# Design review: a nanobody against a Gryllotalpicola LuxR family regulator

The target is a LuxR family transcriptional regulator from Gryllotalpicola.

Target sequence: MPEPHDDYDLTGRELQILGLLAHGLTAAAIGRYLRISDRTVRKHLENSYRKLHCSDRLVAVDRARAAGLLPKLPIVPPSAEARES

Starting nanobody, numbered sequentially along the chain: QVQLQESGGGLVQAGGSLRLSCAASGRTSSIHAMGWFRQAPGKEREFVAAIFLKYGLTYDADSVKGRFAISRDNAKNTVYLQMNSLKPEDTAVYYCAAKTRRRYSKSSDRYAYWGQGTQVTVSS

Folding the sequences together gives this model.
């Protein structure tokens, strides 16, 4: 049998947040963009890291990119807060 | 319960452009994502692009990245595939597909509804 397709069982919200993270946004900036708290963003990231079998932001983004899981997002206006993290 | 109708296929010279459309009808409120797959003769059906309707997330296959773009209209019942810089290798039947499950997937097995396909032929 061919290898099962492993999409890491990520949800649409988790993929959205990973995509924004890959564009350099902080959790706080992601929360403002999505109109949810940064605590909620961090929870989604924790769940995503568990599913991706990692604990590091750079590893998570790299692994998601390698698996083709990072979405193409519309132009996101950068903010000073997003760049400093 | 969902019907998908592709249009916009045809014959085009290499380097040219085409825009495919896929109109969804029926119980469209159940659709979570729509996408495009293609199948060339003797090859397996391959993922081209998808859009997750609730979040507006888009995905492109590496083979078409930078050349194809998926989008949708404001009514959210029609998706488009803009195909630029076409190559002979893009020749295939292009299928529109829709899925009702929330989880992301590039696997055709996860898509419940399919169109009849539209032929795209790129000549050199």

Every structure and binding outcome described here is computed, and none is measured.

## 1. Y55S, L57V, T58M

In the binder's CDR2, Tyr55 rests against target Gly12, Arg13 and Gln16, and Leu57 against target Gly12, Leu15, Gln16 and Pro71. The binder's Thr58 shares a backbone hydrogen bond with target Lys72.

What these mutations produce is weaker predicted binding. The variant cannot be placed reliably on the target. Serine and valine may be too small to cover the helix surface that tyrosine and leucine occupy.

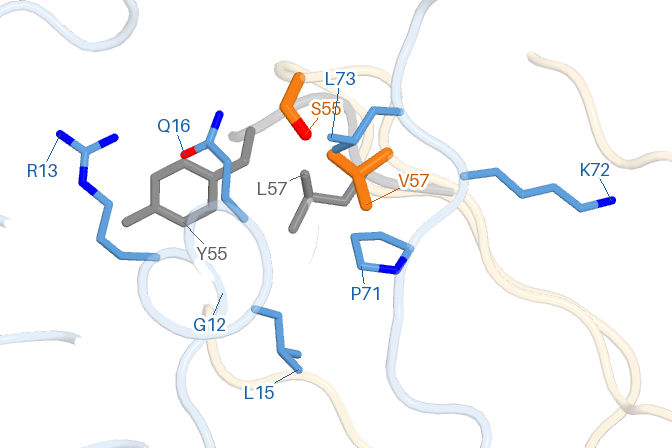
L57V and Y55S near target Gly12, Gln16 and Pro71, with old side chains in gray, new ones in orange and target residues in blue. Each close-up shows one of several predicted models, with close polar atoms joined by dashes; some don't hold up in repeat predictions, and the text doesn't count them.

## 2. Y55I, L57F

The starting design remains the parent sequence. Its Tyr55 and Leu57, which both touch target Gly12 and Gln16, become isoleucine and phenylalanine.

The change seems to hurt predicted binding, and no dependable binding geometry emerges. Both replacements are hydrophobic, which suggests that this patch needs a particular shape as well as nonpolar surface.

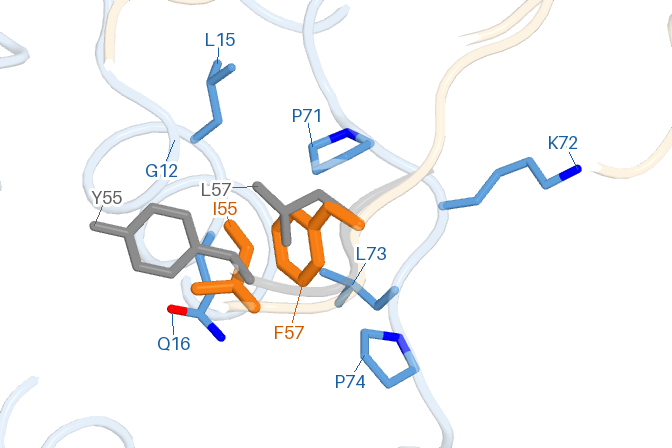
L57F and Y55I beside target Gly12, Leu15, Gln16 and Pro71.

## 3. L57A, Y59R, K106F

Binder Leu57 spans the target helix and Pro71, while binder Tyr59 lies along target Leu69, Leu70 and Pro71 and hydrogen-bonds to the Leu69 backbone. Lys106 in CDR3 only grazes target Ala67 and Gly68.

With these mutations, the binder is predicted to hold the target more loosely. Its placement is uncertain, but trimming the leucine and putting a charge beside nonpolar target residues could both weaken hydrophobic packing.

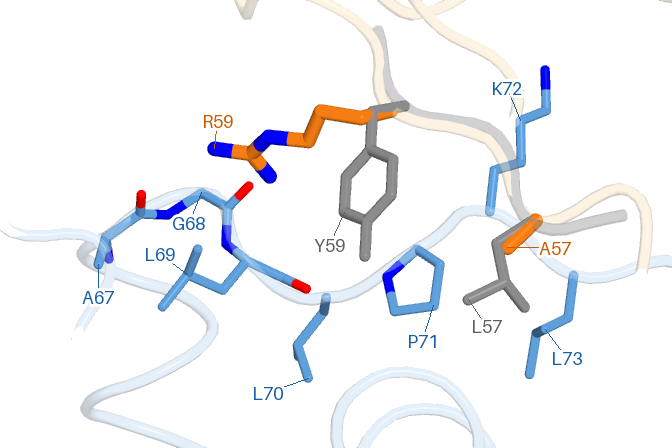
Y59R and L57A, laid onto the parent's pose, near target Leu69, Leu70 and Pro71.

## 4. Y55I, R102Y, K106Y

Binder Tyr55 covers target Gly12, Arg13 and Gln16. In CDR3, Arg102 brushes target Gly12, and Lys106 sits at the edge of target Ala67 and Gly68.

Against the target, this set makes for a worse predicted binder, with no trustworthy contacts to inspect. Y55I recurs from variant 2, so losing the ring is a possible cause, although the CDR3 mutations may contribute.

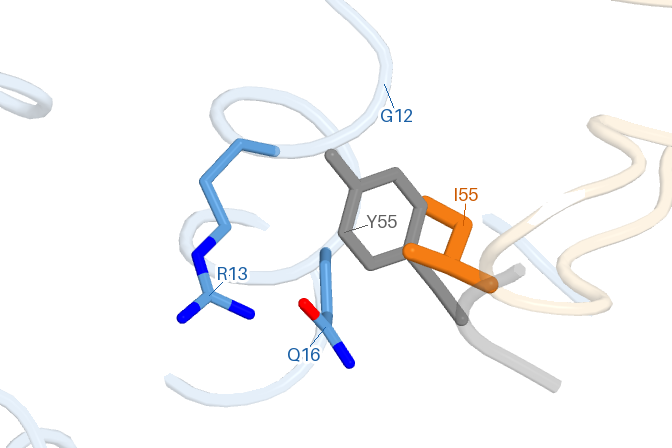
Y55I beside target Gly12, Arg13 and Gln16.

## 5. Y55P, L57F, Y59R

This variant replaces binder Tyr55 and Leu57, which meet the target helix, and Tyr59, which follows the target loop from Leu69 to Pro71.

Introduced together, the mutations are a setback for computed binding. The model settles on no clear arrangement. Proline may distort the CDR2 turn, and arginine is probably a poor substitute for a ring lying on leucine and proline.

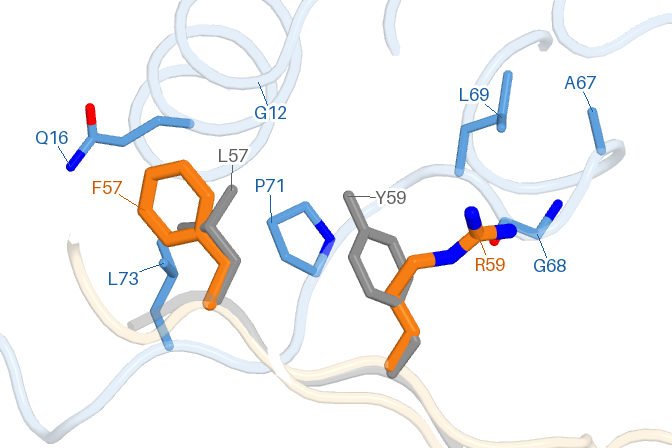
L57F and Y59R, superimposed on the parent's pose, with target Gln16, Leu69 and Pro71.

## 6. Y55E, L57Y, Y59F

The same binder residues change: Tyr55 near target Arg13, Leu57 near target Leu15, and Tyr59, whose hydroxyl bonds to the backbone of target Leu69.

The result is weaker modelled binding, again without a reliable complex. Glutamate could in principle pair with target Arg13, but any such gain may be outweighed by altered packing and the missing hydroxyl at binder position 59.

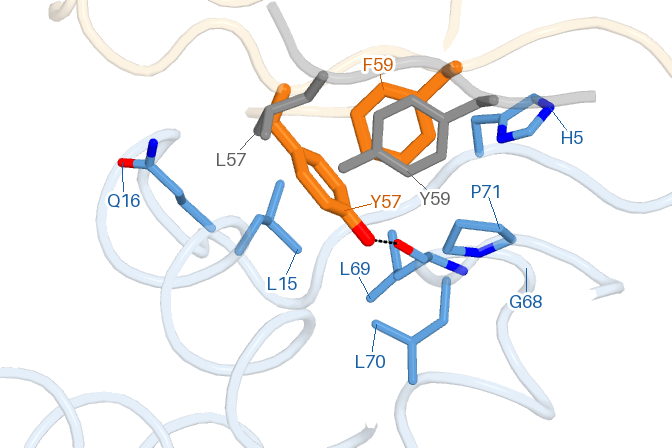
L57Y and Y59F among target Leu15, Gln16, Leu69 and Pro71.

## 7. R103Y, Y104F, K106R

In CDR3, Arg103 contacts target Asp9 and Thr11, forming a salt bridge with Asp9 and a hydrogen bond to its backbone, but it lies near the like charge of target Lys51. Binder Tyr104 meets target Asp7, Leu15 and Leu69, and binder Lys106 hardly reaches target Ala67 and Gly68.

The change seems to help predicted binding greatly, and this variant becomes the parent sequence.

Binder Tyr103 still covers target Asp9 and Thr11, without bringing a positive charge toward Lys51. Binder Phe104 stays on the two target leucines and gains a backbone-to-backbone hydrogen bond with target Leu10. Binder Arg106 forms a salt bridge with target Asp7 and hydrogen-bonds to the backbone of Ala67 and Gly68. The binder's unchanged Phe52 now also settles against target Gly12 and Leu15.

Arginine's broad guanidinium group can engage several acceptors at once, plausibly tying together two target loops that lysine leaves unbridged. Because the mutations arrive together, none can claim the gain alone.

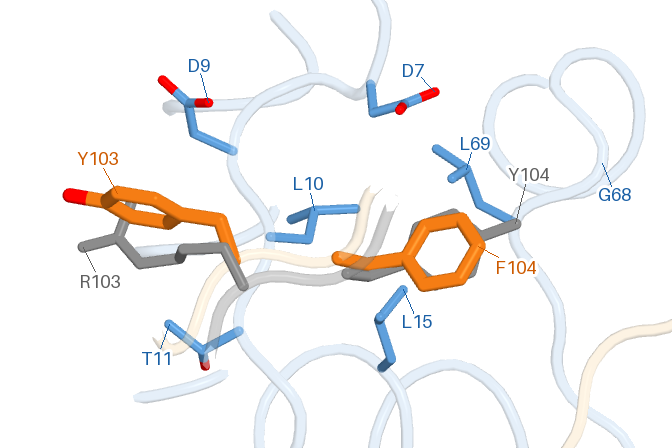
Y104F and R103Y with target Asp9, Leu10, Thr11, Leu15 and Leu69.

## 8. F52L, Y103H, R110K

In the new parent sequence, Phe52 touches target Gly12 and Leu15, Tyr103 touches target Asp9 and Thr11, and Arg110 has no lasting target contact.

With these mutations in place, the binder is expected to bind about as before, and the parent is kept. Binder His103 preserves the packing and hydrogen-bonds to the backbone of target Asp9. Binder Leu52 only skims the helix, and Leu57 loses its contact with target Gly12. Small gains and losses may cancel.

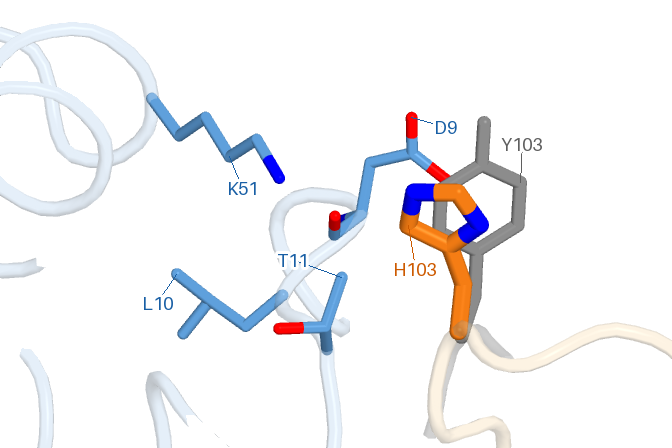
Y103H beside target Asp9, Thr11 and Lys51.

## 9. T58S, S105G

Binder Thr58 pairs through its backbone with target Lys72, and binder Ser105 lightly touches target Asp7.

This pair makes for a worse binder in the prediction. Binder Ser58 keeps the backbone bond, while Gly105 has no persistent contact. These contacts explain little, though both replacements are more flexible and could loosen their loops.

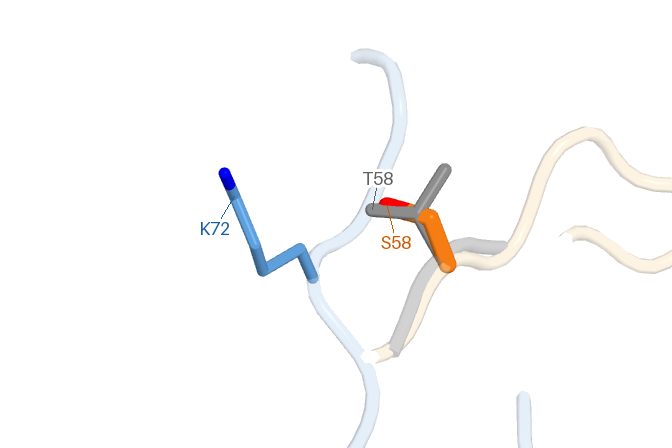
T58S next to target Lys72.

## 10. Y103R, R106L

Binder Tyr103 lies over target Asp9 and Thr11, while binder Arg106 links target Asp7 to the backbone of Ala67 and Gly68.

In this binder, the mutations are a large setback for predicted binding. Binder Arg103 recovers its salt bridge with target Asp9, but Leu106 holds nothing steadily. The nanobody shifts, and its Phe52 leaves target Leu15. A likely cause is that leucine can supply none of the polar interactions of Arg106.

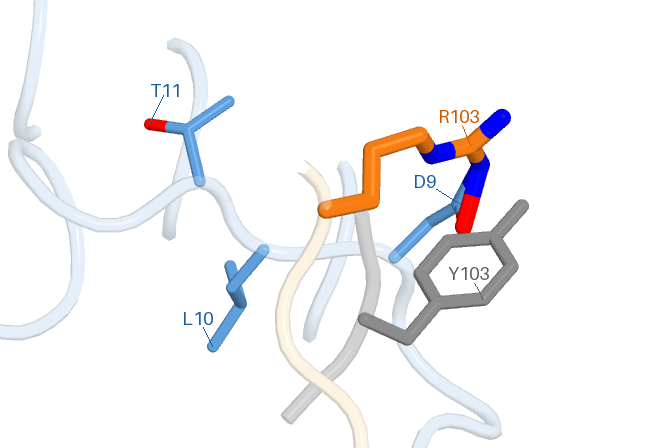
Y103R with target Asp9, Leu10 and Thr11.

## 11. K99L, S107A

Lys99 and Ser107 both belong to the binder's CDR3, and neither maintains contact with the target in the parent sequence.

What the pair produces is tighter predicted binding, and the variant is carried forward as the parent. Neither new side chain engages the target, but binder Arg101 gains a salt bridge with target Asp9. The effect is presumably indirect, perhaps through the shape of CDR3, and the two mutations cannot be separated.

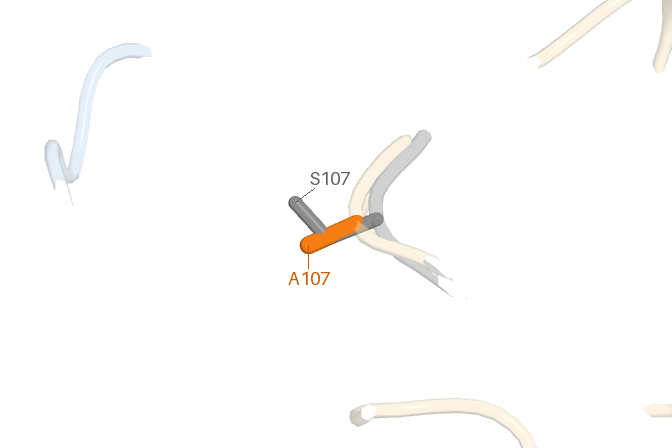
S107A, with no target residue close enough to be drawn.

## 12. Y55H, Y59F, S105I

Binder Tyr55 sits on target Gly12, Arg13 and Gln16. In this parent, Tyr59 hydrogen-bonds to the backbone of target Leu69, and Ser105 to target Asp7.

The change appears to hurt computed binding badly, leaving no credible placement. Phenylalanine and isoleucine lack the hydroxyls behind those bonds, and histidine offers a smaller ring, so several parts of the interface may weaken at once.

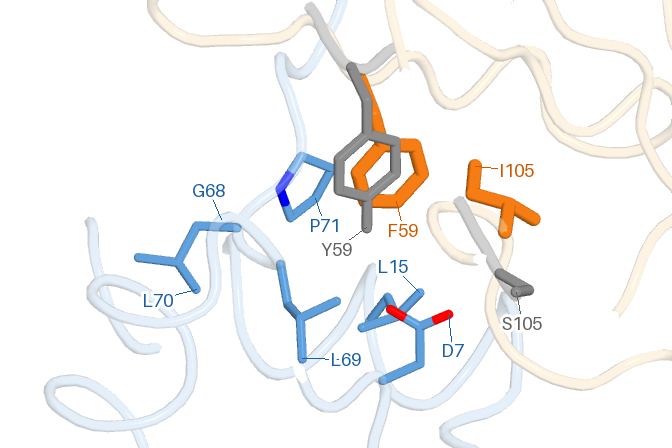
Y59F and S105I near target Asp7, Leu69 and Pro71.

## 13. F52L, Y103R, D109S

Binder Phe52 meets target Gly12 and Leu15, and binder Tyr103 meets target Asp9 and Thr11. Asp109 in CDR3 has no regular target partner.

Once mutated, the binder is predicted to bind much as before, so the parent stays. Binder Arg103 forms a salt bridge with target Asp9 but approaches target Lys51, and attraction may offset repulsion. Binder Leu52 makes only marginal contact, and Arg106 loses its bond to target Ala67. Tolerance of Y103R here points toward R106L as the main problem in variant 10, although the backgrounds differ.

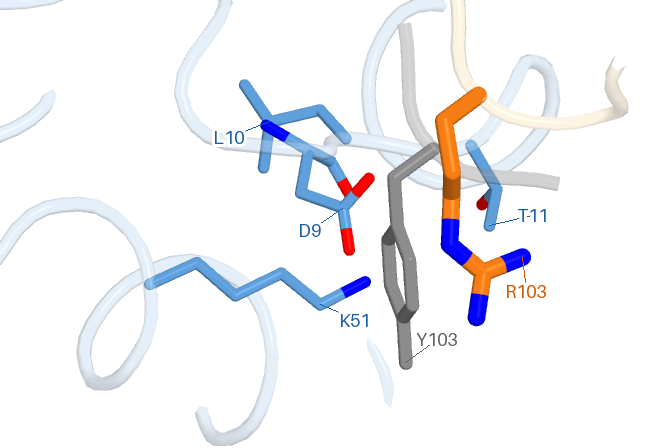
Y103R near target Asp9, Thr11 and Lys51.

## 14. T58W, Y59F, Y103W

Binder Thr58 and Tyr59 hydrogen-bond to the target backbone at Lys72 and Leu69, respectively. Binder Tyr103 rests on target Asp9 and Thr11.

These mutations make for a far worse modelled binder, whose position on the target is unresolved. The tryptophans may be too bulky, and Y59F again removes a bonding hydroxyl, as in variants 6 and 12.

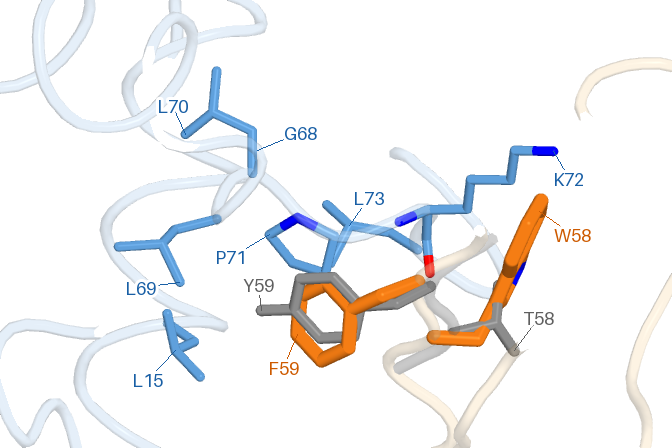
Y59F and T58W, laid onto the parent's pose, beside target Leu69, Pro71 and Lys72.

## 15. L57I, T58S, S105P

Binder Leu57 nestles among target Leu15, Gln16 and Pro71. Binder Thr58 bonds to the backbone of target Lys72, and binder Ser105 to target Asp7.

Together, the mutations are a major setback for predicted binding. Binder Ile57 and Ser58 keep their predecessors' contacts, but Pro105 loses the hydrogen bond and the nanobody moves. Its Phe104 gains contact with target Asp7, while its Arg101 salt bridge and Tyr103 packing disappear. The losses cluster in CDR3, suggesting that proline distorts that loop, though T58S also features in the weaker variant 9.

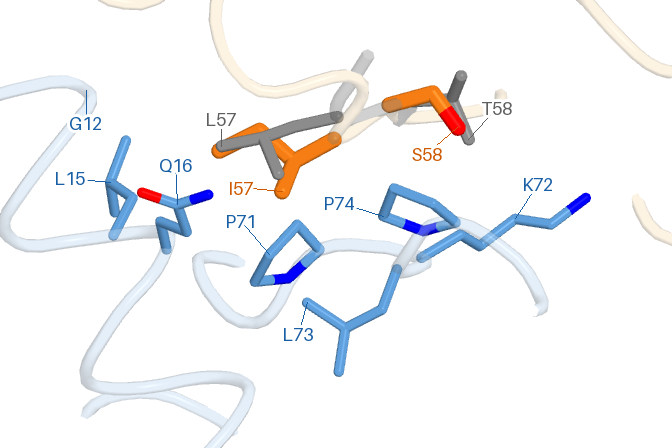
L57I and T58S with target Leu15, Gln16, Pro71 and Lys72.

## 16. R102M, Y103W

Binder Arg102 makes glancing contact with target Leu10, Thr11 and Gly12, and its neighbour Tyr103 covers target Asp9 and Thr11.

What this pair produces is much weaker computed binding. Binder Met102 takes up target Thr11, and Trp103 retains only target Asp9. The binder repositions, separating its Phe52, Arg101 and Arg106 from target Leu15, Asp9 and Ala67, respectively. As in variant 14, tryptophan may be too large, but losing a positive charge near an acidic loop could also matter.

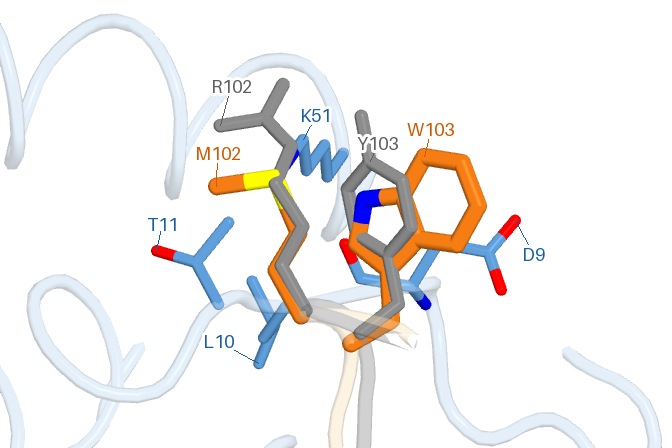
Y103W and R102M beside target Asp9, Leu10 and Thr11.

## 17. F52L, R106K

Binder Phe52 lies against target Gly12 and Leu15. Binder Arg106 holds target Asp7 through a salt bridge and its own backbone, and also bonds to the target backbone at Ala67 and Gly68.

The change seems to hurt predicted binding severely, and no well-defined complex results. F52L is tolerated in variants 8 and 13, so suspicion falls on R106K. Lysine keeps the charge but probably cannot reproduce arginine's reach and hydrogen-bond geometry.

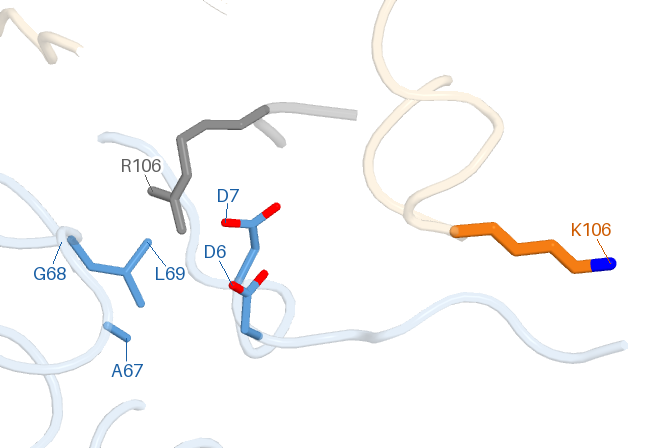
R106K, superimposed on the parent's pose, near target Asp7, Ala67 and Gly68.

## 18. G56D, L57Y

Binder Gly56 just reaches target Lys72 and Pro74, while binder Leu57 fits against target Leu15, Gln16 and Pro71.

Against the target, the pair makes for a far worse predicted binder. Binder Asp56 remains peripheral, forming no salt bridge with target Lys72. Binder Tyr57 hydrogen-bonds to target Gln16 and extends over Pro71, Leu73 and Pro74, but leaves Leu15. Binder Phe52 also loses target Leu15, and the Arg101 salt bridge breaks. Covering that leucine may matter more than adding contacts farther along the loop, and replacing glycine could strain the turn.

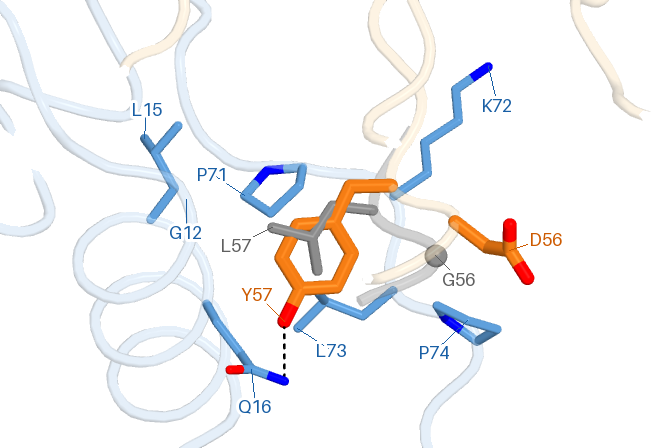
L57Y and G56D among target Leu15, Gln16, Lys72 and Pro74.

## The resulting design

The best design is variant 11, which carries K99L, R103Y, Y104F, K106R and S107A. It is predicted to bind far better than the start, with moderate confidence in the modelled interface.

Final sequence: QVQLQESGGGLVQAGGSLRLSCAASGRTSSIHAMGWFRQAPGKEREFVAAIFLKYGLTYDADSVKGRFAISRDNAKNTVYLQMNSLKPEDTAVYYCAALTRRYFSRASDRYAYWGQGTQVTVSS

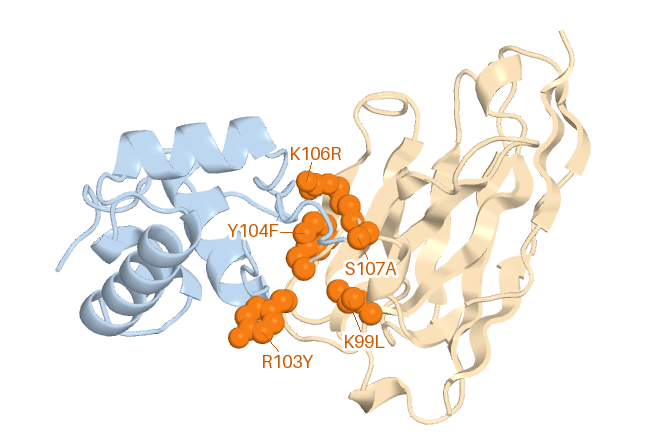
The whole final complex, with the target in pale blue, the binder in pale orange and side chains that differ from the start as orange spheres.

## What this target wants from a binder

The predictions favor a close hydrophobic fit around target Gly12, Leu15, Leu69 and Pro71, supplied by binder Phe52, Tyr55, Leu57, Tyr59 and Phe104. Position 52 appears to accept leucine. Every variant altering binder position 55, 57 or 59 fares worse, so tyrosine, leucine and tyrosine are the safest choices there, although none is tested alone. Alongside them, the binder's Thr58 backbone and framework Asp60 hold target Lys72.

At the target's acidic loop, the predictions favor binder Arg106 bridging target Asp7 to Ala67 and Gly68, a small hydroxyl-bearing residue at binder position 105, and binder Arg101 paired with target Asp9. That salt bridge appears when the binder takes Leu99 and Ala107 together. Binder position 103 suits tyrosine and seems to tolerate histidine or arginine.

Judging from combined mutations, the binder substitutions to avoid are lysine or leucine at 106, tryptophan at 103, glycine, proline or isoleucine at 105, and CDR2 changes that give up contact with target Leu15.